The target is a bacterial HPr domain-containing protein.

Target sequence: MQQVFVKFDDVDQVRNFVNVVNTVEANFELGSGRRIVDPKSILGVFALDLARPQRLVCDSDDSSMLEKISPFLVREKVG

Starting nanobody, numbered sequentially along its chain: EVQLVESGGGVVQPGGSLRLSCVASRILTDSDLMAWYRQTPGNQRDWLATIISPRNIGYADSVKGRFTVSRDNAKNTVYLQMNSLRPEDTALYYCRDLLRDYWGQGTLVTVSS

Computed backbone of the complex, before any changes:
């Protein structure tokens, strides 16, 4: 179980993120509280407030997930 | 189908700098997720950095601030600029296409006085 924070500056970054997540054989949750979506669905991701960093949870401990998504990561302390 | 060729490895003194290149046999775009790894004998390959665009780059903590990744899509090339090199940076350095899971054959970097 891994947890990280991601942020997207534009639509192209969202599209690229969704494509990357779809290459990872694991279950994901993106968001928190009442808004948790499947990041393998681009429509799901656009339902979130993308102006803010979003919490990504992965049920795998495989380091390959972090290697693939690292370009989208933000620092742990988000305001 | 994608071939990746690393170059630029060599012998350098501690504190020195080296720039590695990775040339792809296909046109690279901002949809291609490219990465650098390194490996020492008897160990697994260590992830160093991943790049998708000039504005989206991630680094491993061990190299952050010393290594810089860039890409030139016109030349189908990804670069790894390594500064402030240390003996522990001695390794075989690999380029990888993360989405297609292709690896280059590696280029050797030796940091020794």
């Amino acid at each position: 179980m891994q947890q990280v924070f991601v942020k997207f500056d534009d639509v192209d970054q969202v599209r690229n993120f969704v494509n990357v997540v779809n290459t990872v054989e694991a279950n994901f949750e993106l968001g928190s509280g009442r808004r948790i979506v499947d990041p393998k669905s681009i429509l799901g991701v656009f339902a979130l407030d993308l102006a803010r960093p979003q919490r990504l949870v992965c049920d795998s401990d495989d380091s390959s997930m972090l290697e693939k998504i690292s370009p989208f990561l933000v620092r742990e302390k988000v305001g | 189908e994608v071939q990746l060729v690393e170059s630029g490895g060599g012998v350098v003194q501690p504190g020195g700098s080296l720039r590695l290149s990775c040339v792809a046999s296909r046109i690279l775009t901002d949809s291609d997720l490219m990465a650098w790894y390194r490996q020492t004998p008897g160990n697994q390959r260590d992830w160093l950095a991943t790049i998708i665009s000039p504005r989206n780059i991630g680094y491993a903590d061990s190299v952050k601030g010393r290594f810089t990744v860039s890409r030139d899509n016109a030349k189908n090339t990804v670069y790894l600029q390594m500064n402030s090199l240390r003996p522990e940076d001695t390794a075989l350095y690999y380029c990888r296409d993360l989405l297609r899971d292709y690896w280059g054959q590696g280029t050797l970097v030796t940091v020794s006085s």

Every structure and change in binding described here is a computer prediction rather than an experimental observation.

Would the binder's Asn56Gly variant be preferred over the starting design, our first template, for engaging the target? Yes, it is predicted to bind far better. Asn56, in CDR2, rests against the target's Gln13 and hydrogen-bonds to both Gln13 and the backbone of Pro71, whereas glycine only grazes Pro71. Losing contacts does not explain a gain. Perhaps glycine lets the loop relax, or those bonds fail to repay the cost of stripping water from asparagine. This variant becomes the template.

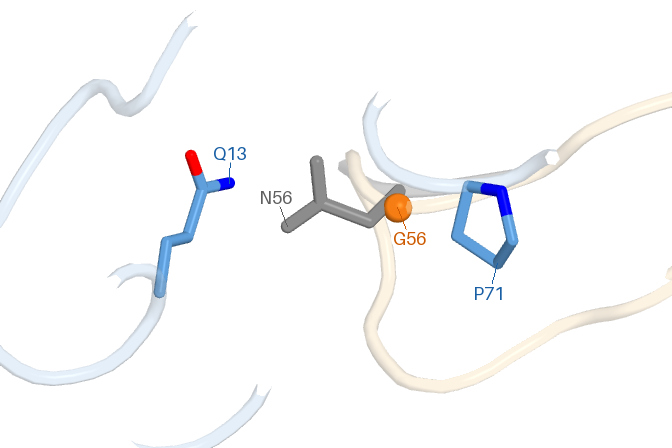
Asn56Gly beside the target's Gln13 and Pro71, with the old side chain in gray, the new residue in orange and target residues in blue. These views use one predicted model apiece and draw its polar contacts as dashes; only those that persist from model to model count as bonds in the text.

Does Leu98Trp, in CDR3, make the binder–target association less stable? Yes, the computed association is much less stable. The binder's Leu98 lies against the target's Lys68, whose long hydrocarbon stem makes a reasonable partner for leucine. With tryptophan, the binder cannot be placed reliably, so we can only infer that a broad, rigid ring fits this spot poorly. The template keeps its leucine.

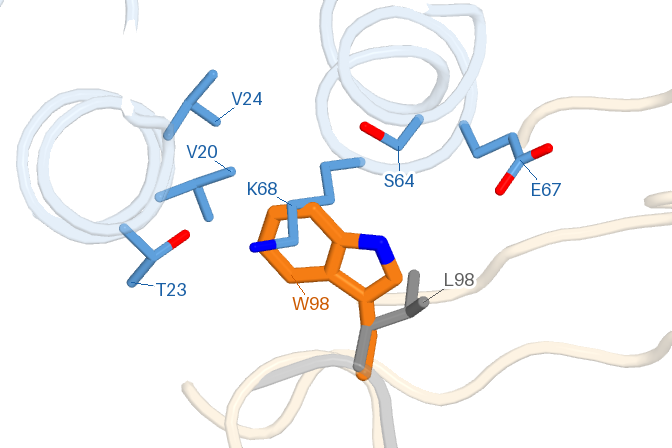
Leu98Trp laid onto the template's pose, near the target's Val20, Thr23, Glu67 and Lys68.

Do Asp30Asn in CDR1 and Leu98Met in CDR3 improve complementarity at the interface? Yes, predicted binding improves, and both substitutions enter the template. Asn30 sheds a negative charge while keeping the backbone hydrogen bond to the target's Asn16. Met98 retains leucine's contact with the target's Lys68 and also reaches Glu67, plausibly because an unbranched, flexible side chain can settle along both. This trial cannot tell us which substitution earns the gain.

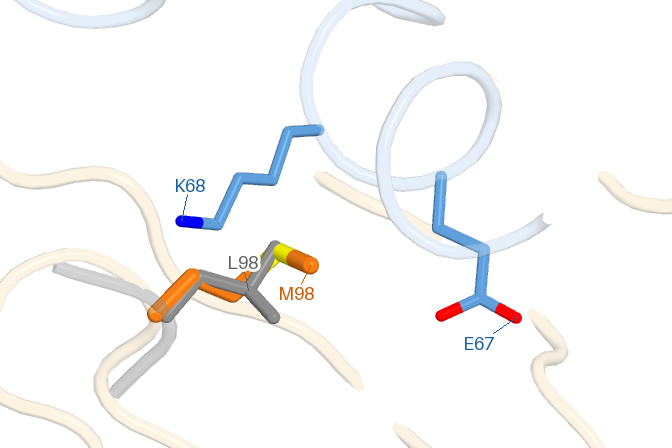
Leu98Met with the target's Glu67 and Lys68.

Would the Leu33Asn variant, altered in CDR1, be preferred over the template? No, the template is expected to bind far better. Leu33 sits against the target's Val20 and Lys68. Asparagine keeps only the Val20 contact, and the binder's nearby Ser31 loses its hydrogen bond to the target's Asn16. Because the two side chains are broadly alike in shape, this single substitution suggests that the site needs a nonpolar surface, which may also help hold the loop in position.

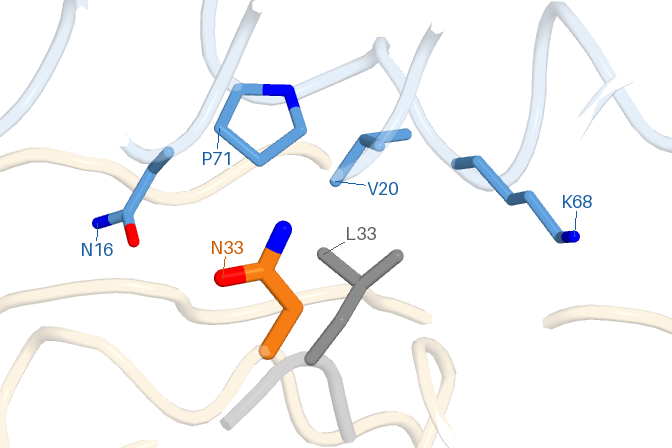
Leu33Asn among the target's Asn16, Val20, Lys68 and Pro71.

Do Leu33Trp and Met98Arg together make the association less stable? Yes, modelled stability falls sharply. In the template, these two binder residues share the target's Lys68, with Leu33 also meeting Val20 and Met98 meeting Glu67. The variant has no dependable placement from which to read new contacts. Tryptophan may be too bulky, and arginine, though it could pair with Glu67, would bring a positive charge close to Lys68. Neither substitution is kept.

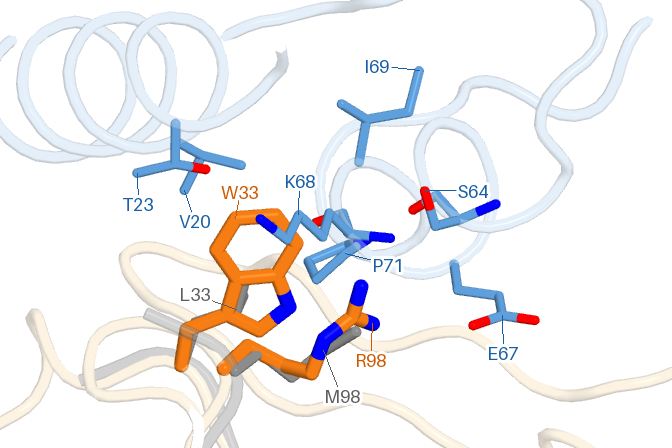
Leu33Trp and Met98Arg superimposed on the template's pose, near the target's Val20, Glu67, Lys68 and Pro71.

Do Ser31Asn in CDR1 and Gly58Leu in CDR2 improve the fit to the target? No, predicted binding becomes much worse, and the template stands. Ser31 hydrogen-bonds to the target's Arg15 and Asn16, while Gly58 brushes its Ser70 and Pro71. How the variant would sit is uncertain. Both substitutions enlarge a small residue lying close to the target, so crowding is a reasonable guess, though it could arise at either position.

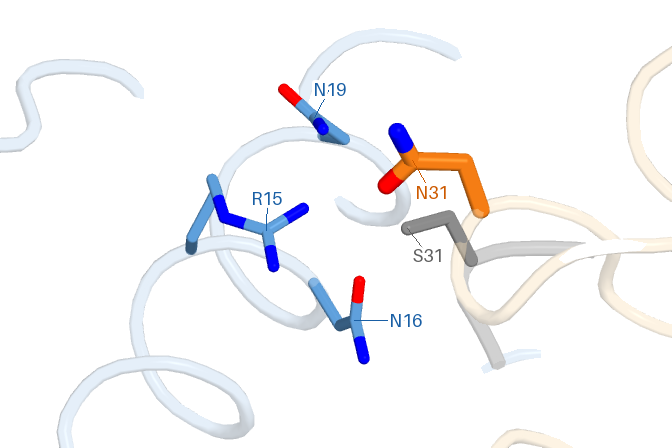
Ser31Asn laid onto the template's pose beside the target's Arg15, Asn16 and Asn19.

Would a variant with Ile52Leu in CDR2 and Leu99Thr in CDR3 be the better partner for the target? No, the prediction strongly favors the template. Ile52 meets the target's Asn16, Pro71 and Phe72, and leucine, which branches farther from the backbone, loses Pro71. The shorter, more polar Thr99 gives up leucine's contacts with the target's Val20 and Thr23. Elsewhere, the binder's Ser31 loses its bond to Asn16, while its Arg55 gains a salt bridge to the target's Asp9. That charge pair apparently cannot make up for the losses.

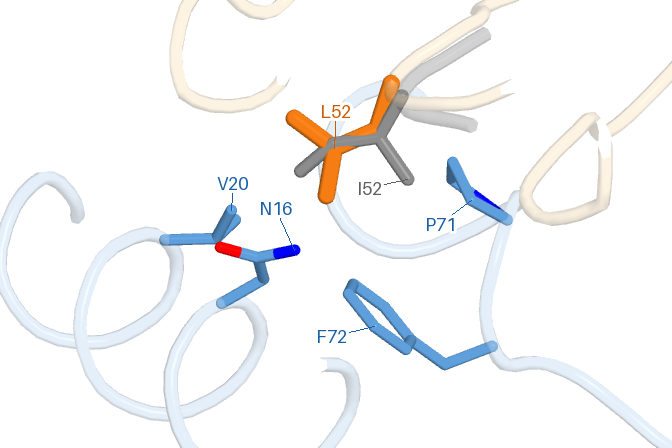
Ile52Leu with the target's Asn16, Val20, Pro71 and Phe72.

Do Ser31Gln and Met98Asn destabilize the complex? Yes, it is computed to be far less stable, so neither is carried forward. The binder shifts on the target. Gln31 trades serine's bonds to the target's Arg15 and Asn16 for glancing contact with Val11 and Asp12, and Asn98 leaves the target's Glu67 and Lys68 to hydrogen-bond with its backbone at Leu48 and Ala51. The binder's Asn30, Ile52 and Leu99 also lose the target's Asn16, Phe72 and Val20, respectively. New hydrogen bonds seem to be worth little when so much else comes undone.

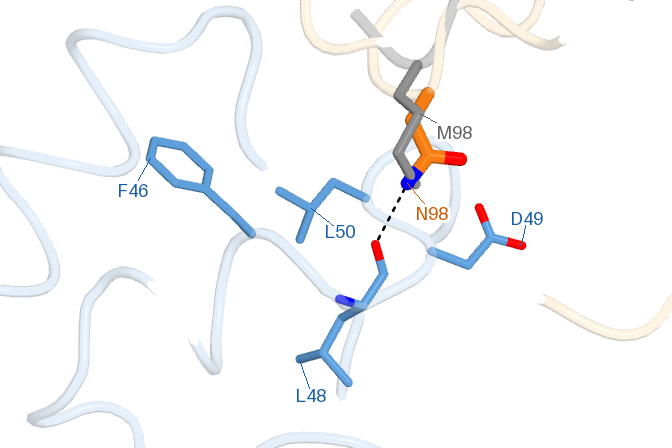
Met98Asn near the target's Phe46, Leu48, Asp49 and Leu50, with the earlier binder laid onto the new pose.

Do Gly56His in CDR2 and Arg96Lys in CDR3 improve complementarity? Yes, modelled binding improves, and this variant becomes the template. Where glycine only skims the target's Pro71, histidine lies against its Asp9 and Gln13 and hydrogen-bonds to Asp9. The imidazole ring offers both a flat surface and a donor suited to a carboxylate. Arg96, which forms a salt bridge with the target's Glu67 in the starting design, hardly reaches it by now, and Lys96 has no persistent contact. Histidine is thus the likelier contributor, but the trial does not isolate it.

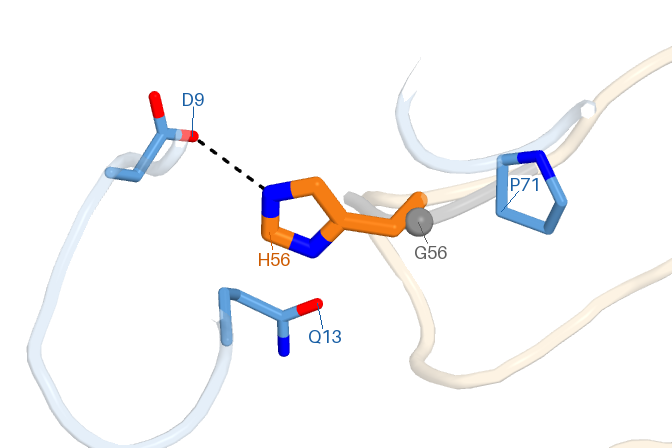
Gly56His with the target's Asp9, Gln13 and Pro71.

Would the variant carrying His56Ser and Leu99Lys be preferred over this template? No, it is predicted to bind far less well. Ser56 hydrogen-bonds to the target's Gln13 but loses histidine's hold on Asp9. Lys99 gives up leucine's contact with the target's Val20 and merely brushes Thr23, and the bond from the binder's Ser31 to the target's Asn16 disappears. A charged side chain is probably a poor partner for valine, although either substitution could account for the decline.

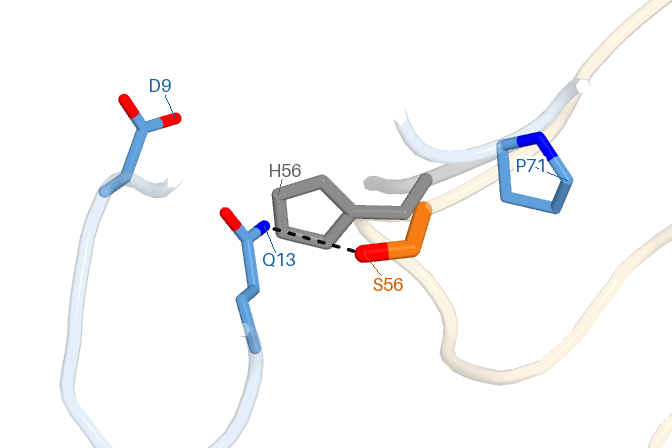
His56Ser with the target's Asp9, Gln13 and Pro71.

Do His56Asn and Met98Gln make the association less stable? Yes, expected stability drops steeply, and the template is unchanged. The binder adopts a different pose. Asn56 hydrogen-bonds to the target's Arg15 in place of histidine's contacts with Asp9 and Gln13. Gln98 leaves the target's Glu67 and Lys68 to bond with its backbone at Phe46, Leu48, Leu50 and Ala51. As with Asn98, an amide here accompanies a displaced binder, hinting that methionine helps set the orientation, though both trials include another substitution.

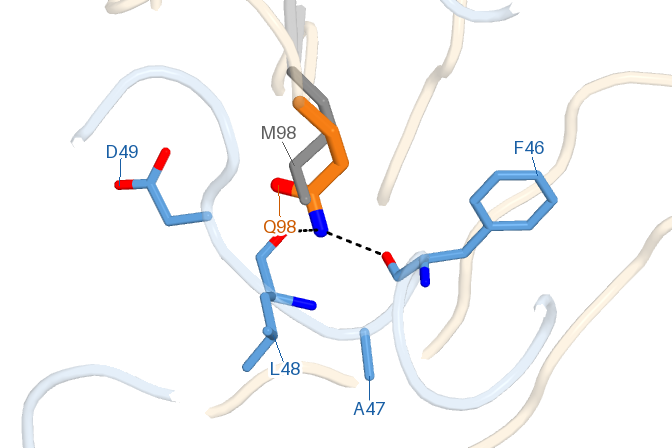
Met98Gln near the target's Phe46, Ala47, Leu48 and Asp49, with the earlier binder superimposed on the new pose.

Do Ile52Leu and Met98Leu improve the match between the two surfaces? No, computed binding worsens, and neither is adopted. This time Leu52 keeps isoleucine's partners on the target, Asn16, Pro71 and Phe72. Leu98 holds the target's Lys68 but loses Glu67, and the binder's Asn30 loses its backbone bond to Asn16. Both replacements remain nonpolar and similar in size, which may be why the setback is milder than the earlier ones. The result fits an advantage for methionine's reach without proving it.

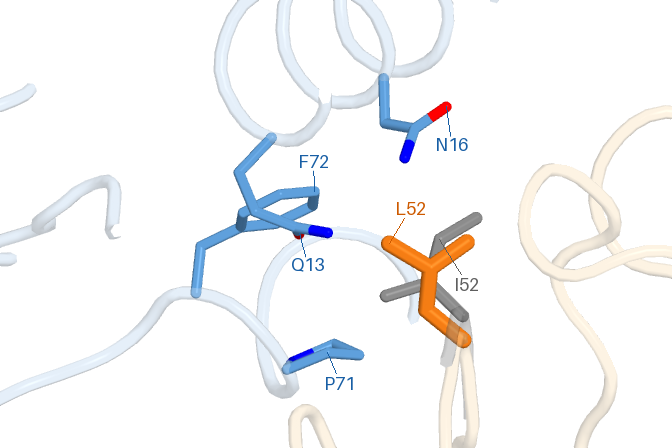
Ile52Leu among the target's Gln13, Asn16, Pro71 and Phe72.

Would a variant with Thr50Tyr and Arg55Leu, both in CDR2, engage the target better than the template? No, the template leads by a wide predicted margin. Thr50 hydrogen-bonds to the backbone of the target's Glu67 and nestles against Pro71, whereas Arg55 has no lasting target contact. No trustworthy arrangement emerges for the variant. Tyrosine also has a hydroxyl, but carries it beyond a large ring, so it probably cannot reproduce threonine's close fit. Removing arginine's charge may matter as well.

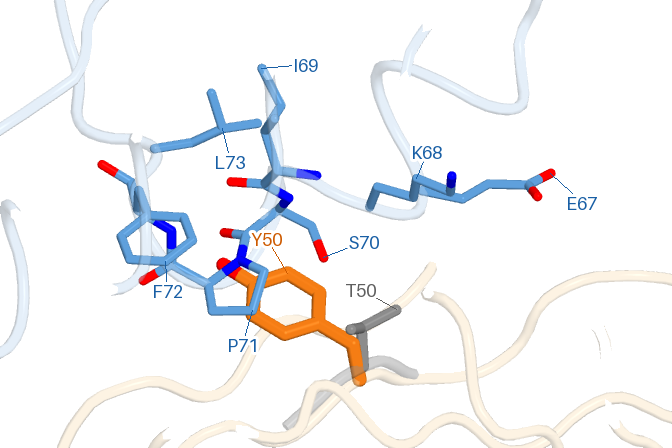
Thr50Tyr laid onto the template's pose along the target's stretch from Glu67 to Leu73.

Do Leu33Phe and Gly58Pro loosen the association? Yes, the modelled complex is much less stable, and both are set aside. The template's Leu33 contacts the target's Val20 and Lys68, and its Gly58 lightly meets Ser70 and Pro71, but the variant's position is too uncertain for a comparison. Phenylalanine preserves nonpolar character while adding bulk, and proline restricts a backbone that glycine leaves free. Either could disturb the fit.

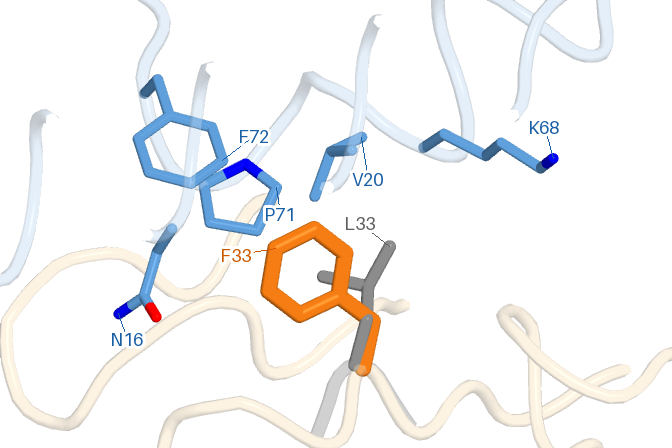
Leu33Phe overlaid on the template's pose with the target's Asn16, Val20, Lys68, Pro71 and Phe72.

Does Asn30Gly improve complementarity at the interface? No, predicted binding is far worse, so the template keeps asparagine. Asn30 engages the target's Asn16 through a backbone hydrogen bond, which might make its side chain seem dispensable. Yet the glycine variant cannot be positioned with confidence, and direct contacts do not explain why. One possibility is that glycine makes CDR1 too flexible to present Ser31 and Leu33, whereas aspartate and asparagine both support the loop's shape.

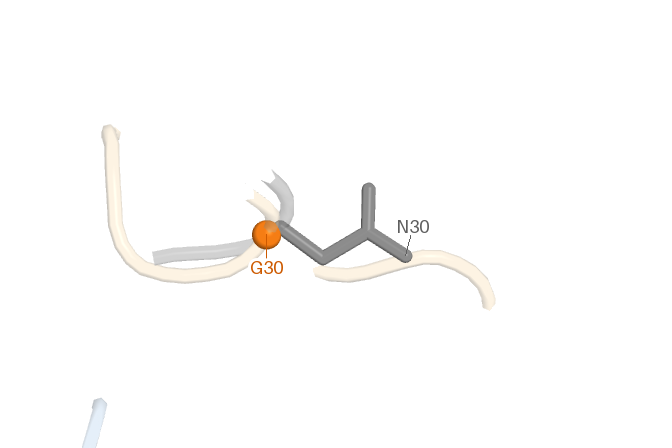
Asn30Gly laid onto the template's pose, with no target residue near enough to be drawn.

Would the variant with Ser31Tyr and Leu33Tyr be preferred for engaging the target? No, the template is computed to bind much better. Its Ser31 hydrogen-bonds to the target's Asn16, and its Leu33 fits against the target's Val20 and Lys68. Where the tyrosines would lie remains unresolved, but two large rings may well overfill this part of the interface. Every aromatic tried at binder position 33 fares badly, though always alongside another substitution.

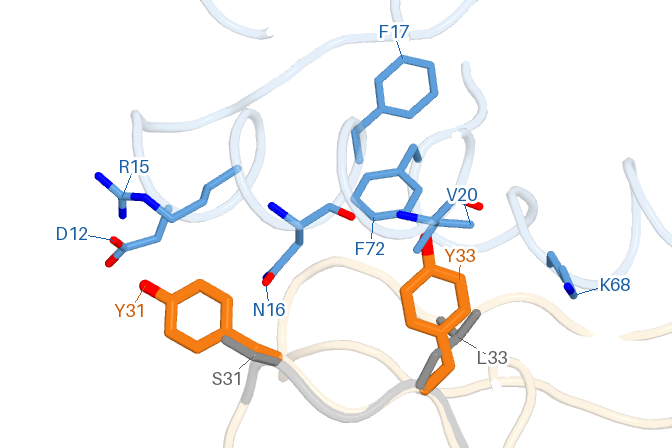
Ser31Tyr and Leu33Tyr superimposed on the template's pose, near the target's Arg15, Asn16, Val20, Lys68 and Phe72.

Do Thr50Asn and Arg55Gly make the association less stable? Yes, it is predicted to be far less stable, and the template stays. Asn50 preserves threonine's bond to the backbone of the target's Glu67 and its contact with Pro71, and even adds a hydrogen bond to Ser70. Binder position 55 has no consistent target contact before or after. The contacts therefore leave the loss unexplained. Burying a more polar amide may be costly, or replacing arginine may loosen the loop or remove a longer-range attraction.

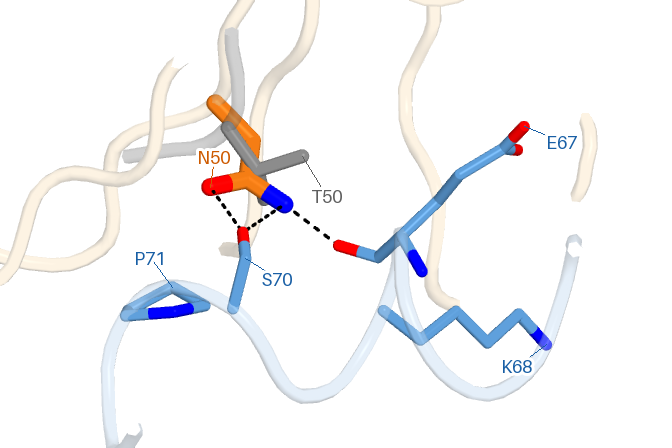
Thr50Asn with the target's Glu67, Lys68, Ser70 and Pro71.

The best design overall is the template that emerges from the Gly56His and Arg96Lys trial. It differs from the start by Asp30Asn, Asn56His, Arg96Lys and Leu98Met, and it is predicted to bind far better, with a confidently modelled interface.

Final sequence: EVQLVESGGGVVQPGGSLRLSCVASRILTNSDLMAWYRQTPGNQRDWLATIISPRHIGYADSVKGRFTVSRDNAKNTVYLQMNSLRPEDTALYYCKDMLRDYWGQGTLVTVSS

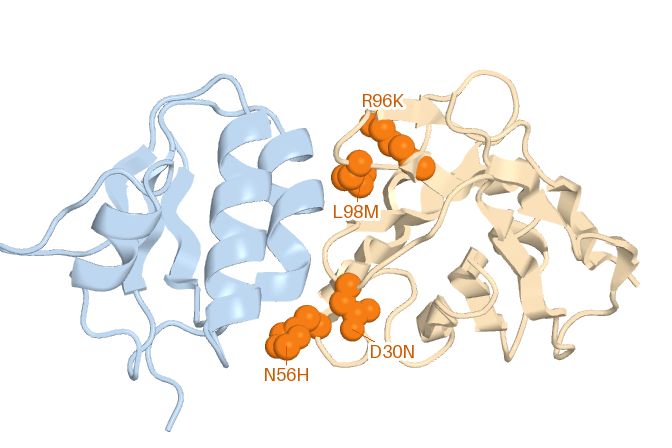
The whole final complex, with the target in pale blue, the binder in pale orange and the side chains that differ from the start as orange spheres.

What, then, does this target want from a binder? The predictions favor medium-sized nonpolar side chains at the core of the interface: the binder's Leu33 against the target's Val20 and Lys68, Ile52 against Asn16, Pro71 and Phe72, Met98 along Glu67 and Lys68, and Leu99 on Val20. Around them, they favor compact hydrogen-bonding residues, with the binder's Asn30 and Ser31 at the target's Asn16, Thr50 at the Glu67 backbone and His56 at Asp9. The framework's Tyr37 and Trp47 also meet Glu67, though no trial tests them.

The clearest things to avoid, each disfavored as a single substitution, are glycine at binder position 30, asparagine at 33 or 56, and tryptophan at 98. Paired substitutions argue more tentatively against aromatics at 33 or 50, larger residues at 31 or 58, and polar or charged ones at 98 or 99. Above all, the predictions favor preserving the close nonpolar fit, and an extra hydrogen bond or salt bridge is no assurance of a better design.